The target is a thermonuclease family protein from Alphaproteobacteria.

Target sequence: MVRRFAWLLYLMLLAAPAMAQDADVVTGPARAIDADIIMVGTQRVILYGVDAPERSQFCTVGTKKWGCWDEARNTLTGILSTGEATCTLSGEPDPFHRRYGVCKIGDKDVGAELIRSGMAMAFVEQADDYSAVEDEARTAAVGLWQKGAKFDMPWAWRKRNPGGFR

Starting minibinder: MKPLSPKNQKIFEAALAVFREGVESLPEDSPEYKILKAALDSPDPRKGLARFVKNFPKYVDFLKPFGVDFVKELLQ

Backbone model:
Amino acid sequence: MVRRFAWLLYLMLLAAPAMAQDADVVTGPARAIDADIIMVGTQRVILYGVDAPERSQFCTVGTKKWGCWDEARNTLTGILSTGEATCTLSGEPDPFHRRYGVCKIGDKDVGAELIRSGMAMAFVEQADDYSAVEDEARTAAVGLWQKGAKFDMPWAWRKRNPGGFR
Amino acid sequence: MKPLSPKNQKIFEAALAVFREGVESLPEDSPEYKILKAALDSPDPRKGLARFVKNFPKYVDFLKPFGVDFVKELLQ
């Protein structure tokens, strides 16, 4: 009888320390490593619910080529320069140790600010939290939504949620 | 090795960029890092990447969002 209670206490003590080491939040200086991927410290974070131009994305405004990927990455860099990012991470790491996350600098949501600038889209199949912010950018006719802008479908959206795998 | 279709060649170039960034997240002393780095730095990164993915099945699942036809054509 006494030995069974000792085992229960031992297991409870071991479980408590393991749960206290949850690494689902990362805070620190951040930099853009792609148009929708940031580095916070050593953690690669994919901006959850955000679909941005790809590096090889072809964009135009009227008849003129437009470096929409470069502009998206530069815009993201500007947002990240305003302070330290705190990211709440979700899901398991992918093979390159990237995790999805929602990132904030102060009260500002980084993904929302990038979409508000018009340099990314709401990825509604992943989350609908940014649909209203995308509508603001479309109404303001900024970034991807400026008059005369043309672009192929964002590669990130198609790569992350292809209908062909369902 | 059979050439990729024009559509899948564009998808391959996008996937290649993802792998070139991602390889730097792997431990440098791991077999995955060493083999992938060599494949990406080779004169024929398509052949190298196809061999890498065949040897490390978790990257087949990683590539599926790029398209089932792309994965099939890459691995043939």

All the structures and binding outcomes here are computational estimates, and none has been measured.

We begin with the starting binder as our template, meaning the best design so far, and make F66V. Phe66, in the binder's fourth helix, only grazes the target's Phe165. Predicted binding is far weaker, and the variant has no reliable placement on the target. So slight a contact hardly explains the loss, although the large ring may support the binder's own packing in a way valine cannot.

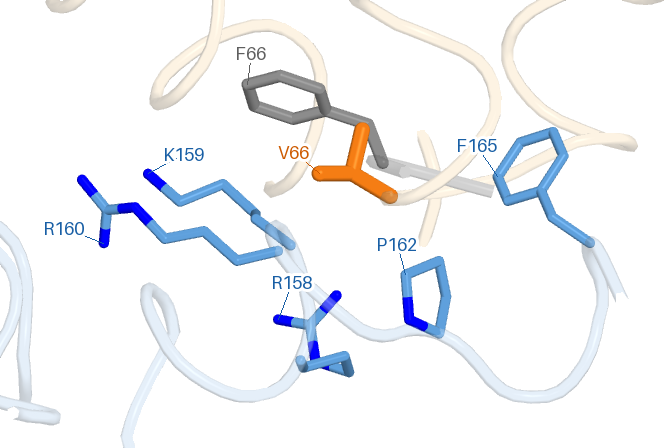
F66V laid onto the template's pose, with the old side chain gray, the new one orange, and target residues including Pro162 and Phe165 blue. Throughout, dashed lines are the polar contacts of just the one model drawn; the discussion ignores those that don't recur across predictions.

Next comes G22K. Gly22 sits in the binder's first helix, in faint contact with the target's Phe96. Predicted affinity is much lower, with no convincing bound arrangement. Glycine has no side chain, so one reading is that it leaves room beside the target's ring, which a long, charged lysine would crowd.

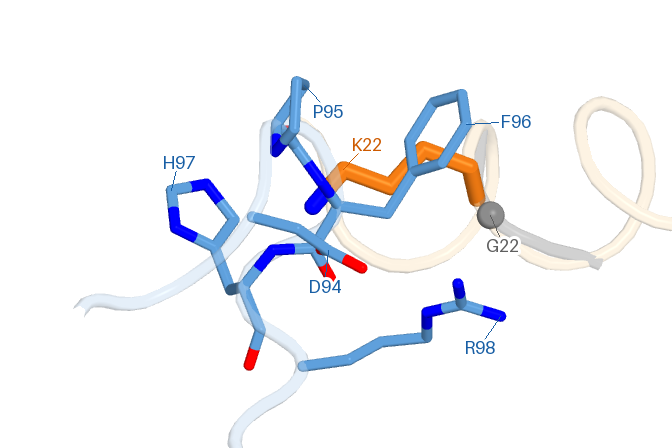
G22K on the template's pose, beside the target's stretch from Asp94 to Arg98.

One turn along that helix is S25F. The binder's Ser25 rests against the target's Arg44 and Phe96, and hydrogen bonds to the backbone of that phenylalanine. The mutation is predicted to diminish binding sharply. We have no dependable new contacts to inspect, but a phenyl ring cannot supply serine's hydrogen bond and is probably too bulky for the space.

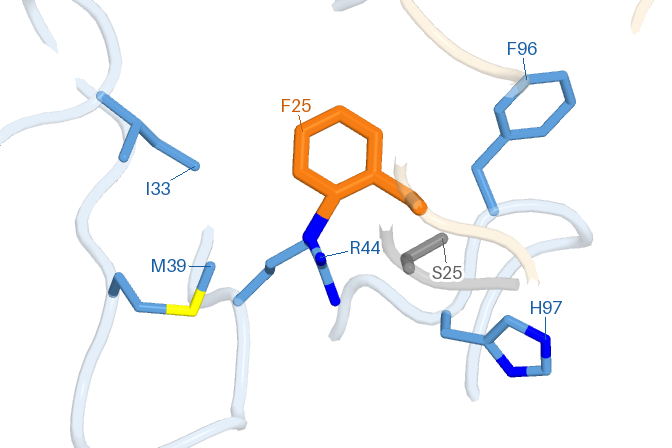
S25F with nearby target residues, including Arg44, Phe96 and His97.

Now take two mutations together, E21D and K64R. Glu21, in the binder's first helix, lies against the target's Arg44 and forms a salt bridge with it, while Lys64, in the binder's fourth helix, brushes the target's Pro162. This design is predicted to bind far more weakly, and its position is uncertain. Both charges are preserved, so perhaps aspartate, one carbon shorter, reaches the arginine poorly. We cannot separate that from the effect of K64R.

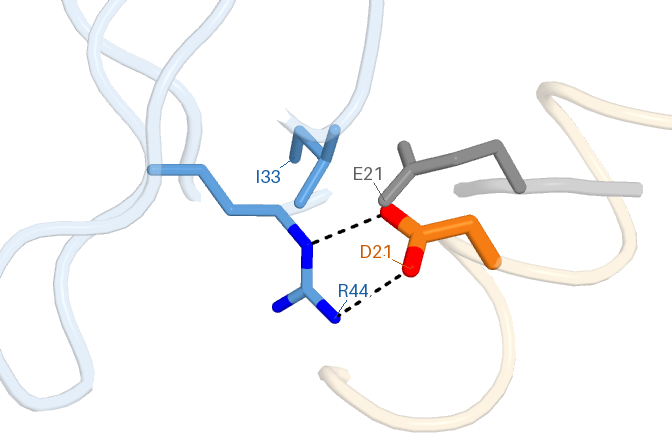
E21D beside the target's Ile33 and Arg44.

Another pair is G22F and P65A. The binder's Gly22 skims the target's Phe96, and its Pro65, in the fourth helix, lightly touches the target's Pro162 and Phe165. Predicted binding is much weaker, and no clear complex emerges. An aromatic ring might seem a natural partner for the target's phenylalanine, but it may be no easier to fit than lysine. Losing the proline could also alter the binder's local shape.

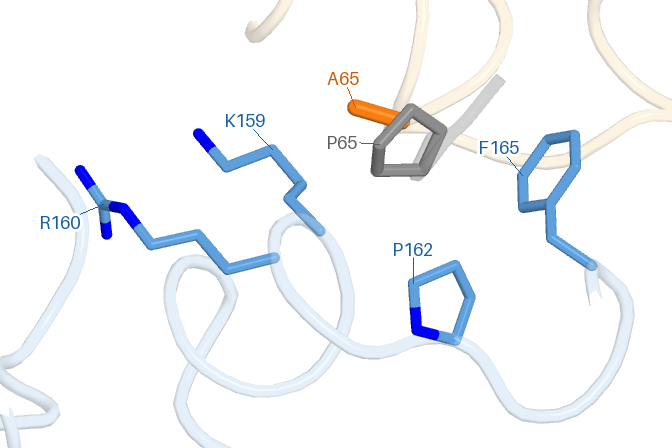
P65A overlaid on the template's pose, near the target's Lys159, Arg160, Pro162 and Phe165.

What about E21G on its own? The binder's Glu21, remember, is the salt-bridge partner of the target's Arg44. The result is a far lower predicted affinity, without a trustworthy pose. This time the position is isolated. Glycine gives up the charge pair and also tends to loosen a helix, and either could account for the loss.

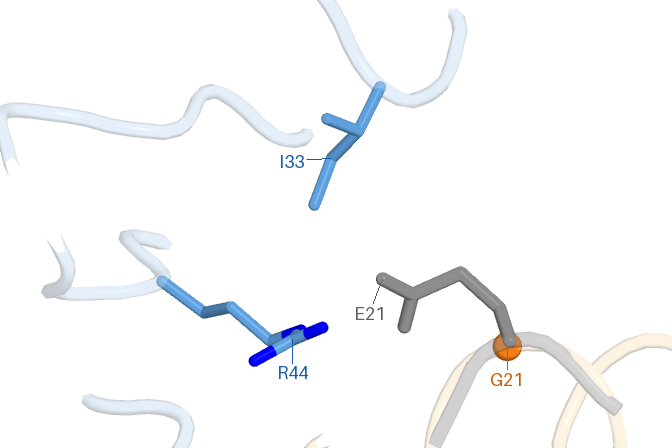
E21G on the template's pose, with the target's Ile33 and Arg44.

With G22V we return to the binder's glycine at the edge of the target's Phe96. Valine is predicted to diminish binding greatly, leaving the interface unresolved. Charged, aromatic and small branched replacements have now all fared badly here, the aromatic one alongside another mutation. That suggests a shortage of room, whatever the chemistry.

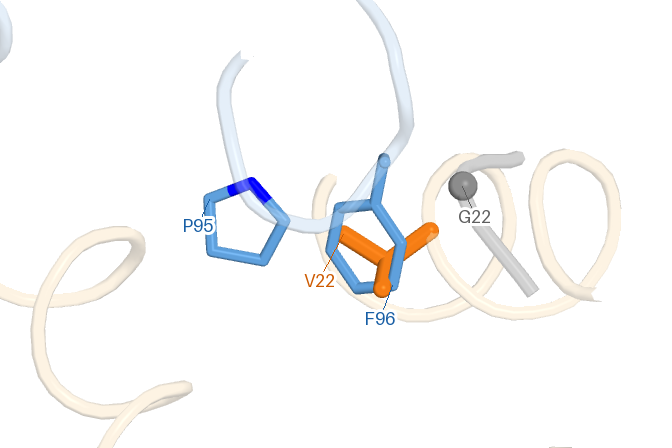
G22V superimposed on the template's pose, next to the target's Pro95 and Phe96.

The next design carries K58P. Lys58, in the binder's fourth helix, has no consistent contact with the target. Predicted affinity is much lower, and the binder cannot be placed with any certainty. No lost contact explains this. Proline restricts the backbone and lacks the amide hydrogen used in helical hydrogen bonds, so it may distort the helix.

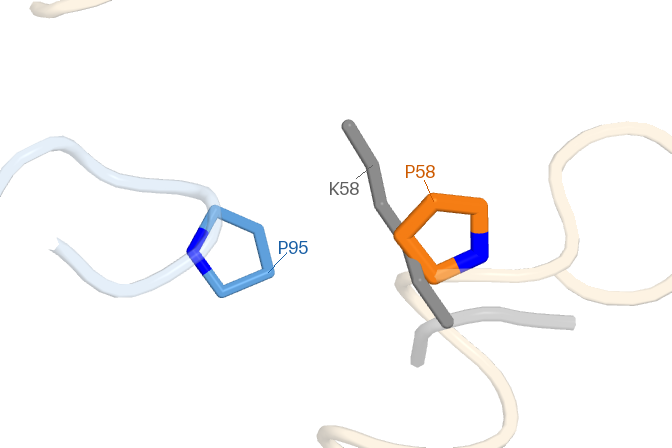
K58P shown with the target's Pro95.

Over in the binder's fifth helix, V68A changes a valine that makes no lasting contact with the target. The design is predicted to bind much more weakly, with no well-defined pose. Again the contacts offer no explanation, though trimming valine to alanine might leave a gap in the binder's own core.

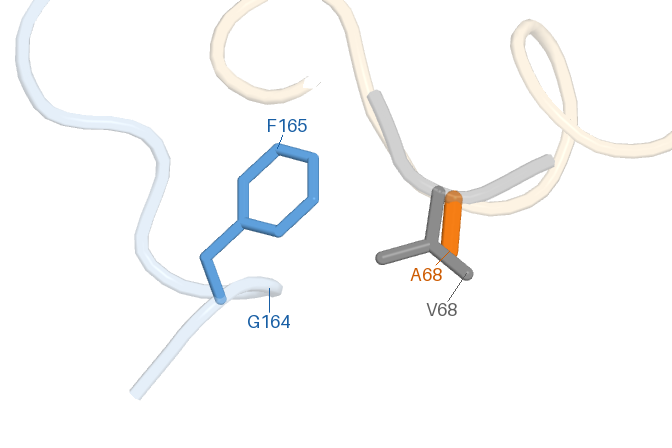
V68A laid onto the template's pose, with the target's Gly164 and Phe165.

Now consider I11W together with K58V. Neither Ile11, in the binder's first helix, nor Lys58, in its fourth, touches the target consistently. Predicted binding is stronger, and this design becomes the template, carrying both mutations forward. The binder's Trp11 now lies against the target's Pro154, and its Val58 against the target's Pro95. Proline rings offer nonpolar surfaces that suit a broad indole or a compact hydrocarbon side chain, so both contacts plausibly help, though we cannot divide the credit. Notice that the binder's Lys58 can be replaced after all, which points to proline as the trouble in K58P.

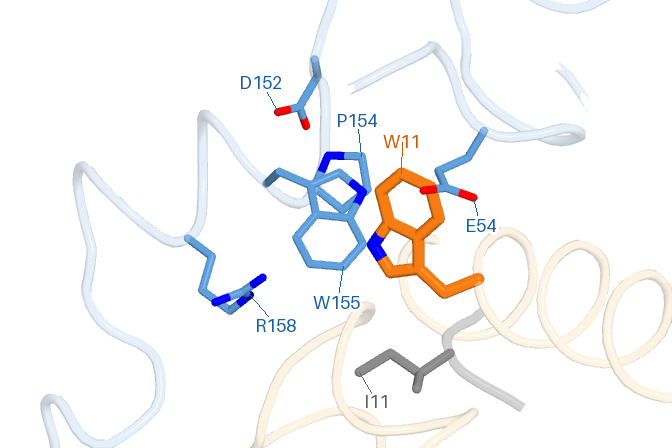
I11W among the target's Glu54, Asp152, Pro154, Trp155 and Arg158.

On this template we try A14I and L26M. Ala14, in the binder's first helix, just reaches the target's Ser56, and Leu26, in the following binder loop, presses against the target's Phe96. Predicted affinity is far lower, and no credible binding arrangement appears. Isoleucine may be too large for alanine's place, or flexible methionine may fit the ring less snugly than branched leucine does.

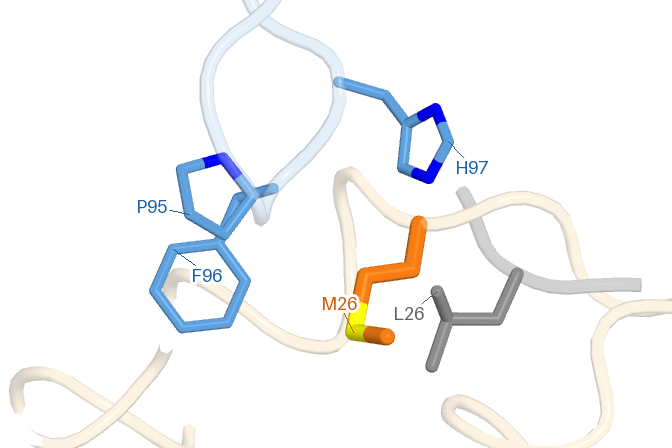
L26M near the target's Pro95, Phe96 and His97.

Next is S25D. In the current template, the binder's Ser25 still contacts the target's Arg44 and Phe96 and bonds to the latter's backbone, while its own backbone hydrogen bonds to the target's His97. Binding is predicted to be much weaker, and the new contacts cannot be assigned. An acid near an arginine sounds attractive, but aspartate normally cannot donate a hydrogen bond as serine does. Together with S25F, this suggests a need for a small side chain bearing a hydroxyl.

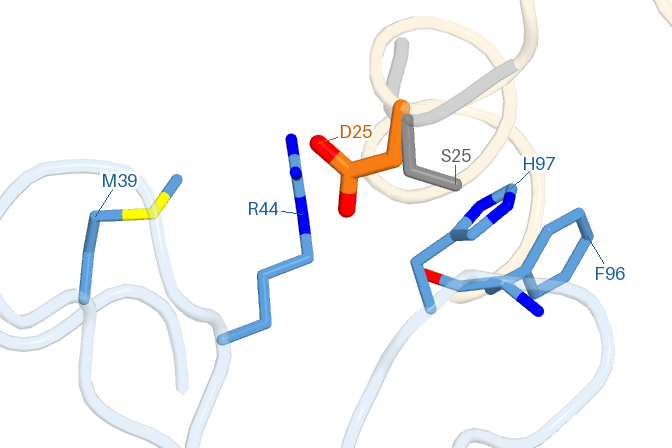
S25D on the template's pose, with the target's Met39, Arg44, Phe96 and His97.

Its neighbor changes in E24L. Glu24, in the binder's first helix, makes only glancing contact with the target's Arg44. The mutation is predicted to boost binding, so it joins I11W and K58V in the template. Leucine touches that arginine just as lightly, but the binder shifts and gains contacts through its fourth helix. Its Asp61 settles against the target's Phe165, with a hydrogen bond between their backbones, and its Pro65 meets the target's Arg166. The benefit therefore seems indirect. Leucine favors helices and removes a charge, but the local contacts do not tell us why the binder moves.

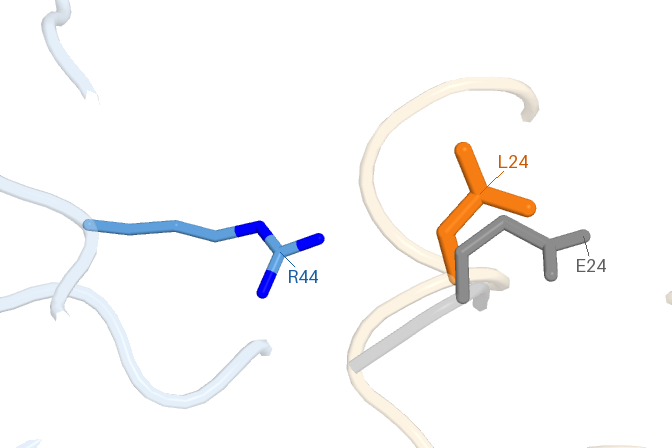
E24L beside the target's Arg44.

From there we make Y59P and P65L, both in the binder's fourth helix. Its Tyr59 leans on the target's Pro95 and Phe96, and its Pro65 now sits against the target's Arg158 and Arg166. The pair is predicted to diminish binding severely, with no reliable pose remaining. Y59P removes an aromatic contact and may bend the helix, while P65L replaces a compact ring with a longer side chain. Either could be responsible.

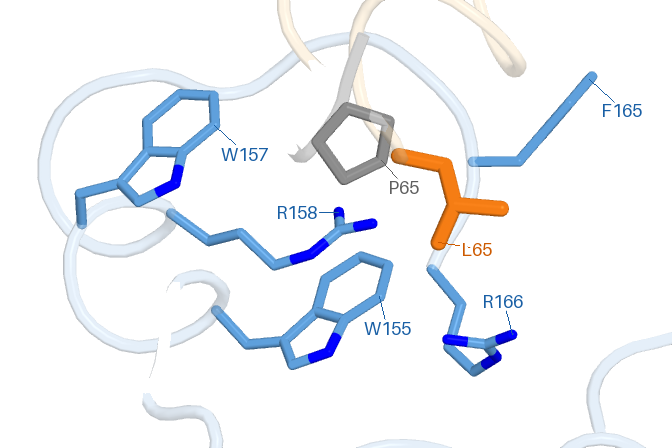
P65L overlaid on the template's pose, near target residues including Arg158, Phe165 and Arg166.

Turn to the binder's second helix and L36R. Its Leu36 is one of several side chains nestled around the target's Phe96. Predicted affinity is much lower, and the complex is left undefined. The likely reason is that arginine brings extra length and a charge into a closely fitted, nonpolar pocket.

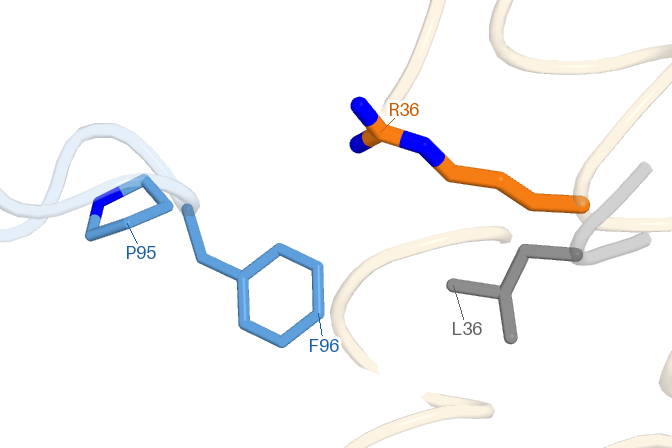
L36R on the template's pose, with the target's Pro95 and Phe96.

Another design combines E13D with L36M. Glu13, in the binder's first helix, grazes the target's Ser56, while the binder's Leu36 again starts out against the target's Phe96. This one is predicted to bind far more weakly, with no dependable placement. Methionine is nonpolar, so leucine's particular shape may matter, as the arginine result also allows. However, aspartate is a poorer helix former than glutamate, and E13D could be the cause instead.

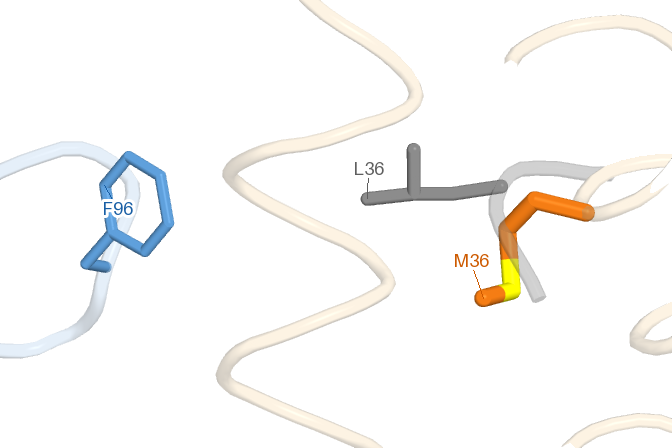
L36M next to the target's Phe96.

Now take W11I with P65K. The binder's Trp11 lies against the target's Glu54 and Pro154 in this template, and its Pro65 against the target's Arg158 and Arg166. Predicted binding is far weaker. The binder moves, so that its restored Ile11 meets the target's Asn161 and its Lys65 meets the target's Phe165. Elsewhere, the binder's Val58 leaves the target's Pro95, and the backbones of its Ser25 and Asp61 lose their hydrogen bonds to the target's His97 and Phe165, respectively. The tryptophan, the proline or both probably help hold the orientation on which those other contacts depend.

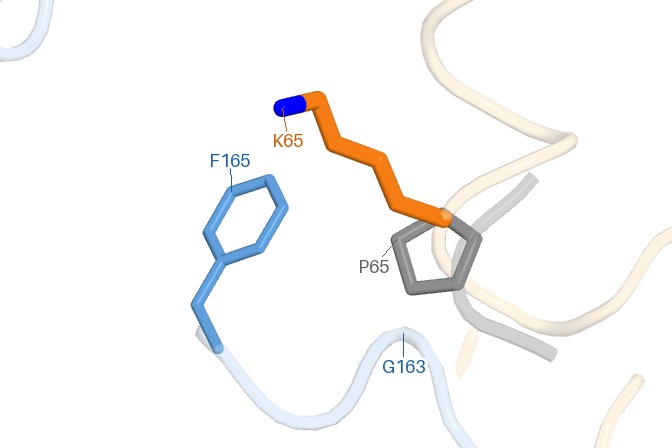
P65K with the template laid onto the new pose, beside the target's Gly163 and Phe165.

The best design overall therefore carries I11W, E24L and K58V. Its predicted affinity is far higher than the starting binder's, and its interface is modelled with confidence.

Final sequence: MKPLSPKNQKWFEAALAVFREGVLSLPEDSPEYKILKAALDSPDPRKGLARFVKNFPVYVDFLKPFGVDFVKELLQ

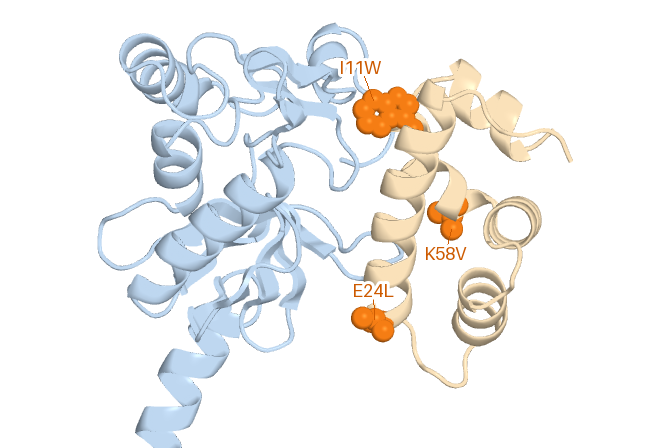
The whole final complex, with the target pale blue, the binder pale orange, and the side chains from I11W, E24L and K58V as orange spheres.

So what does this target want from a binder? The predictions favor a largely nonpolar cradle for the target's loop at Pro95 and Phe96, built from the binder's Phe19, Leu26, Leu36, Val58, Tyr59 and Phe62, although the two phenylalanines are never varied here. Beside it, they favor glycine at binder position 22, a small, hydrogen-bonding serine at 25, and glutamate at 21 to pair with the target's Arg44.

Farther out, the preferred design sets the binder's Trp11 against the target's Glu54 and Pro154. Leucine at binder position 24 is favored over glutamate, with a pose that brings the binder's Asp61 and Pro65 onto the target's Phe165 and Arg166.

On the binder, the predictions argue against added bulk at 22 or 25, loss of the glutamate at 21, arginine at 36, new prolines in the fourth helix, and smaller side chains at 66 or 68. Methionine at 26 or 36 and replacements for the binder's Pro65 also deserve caution, though that evidence comes only from paired mutations.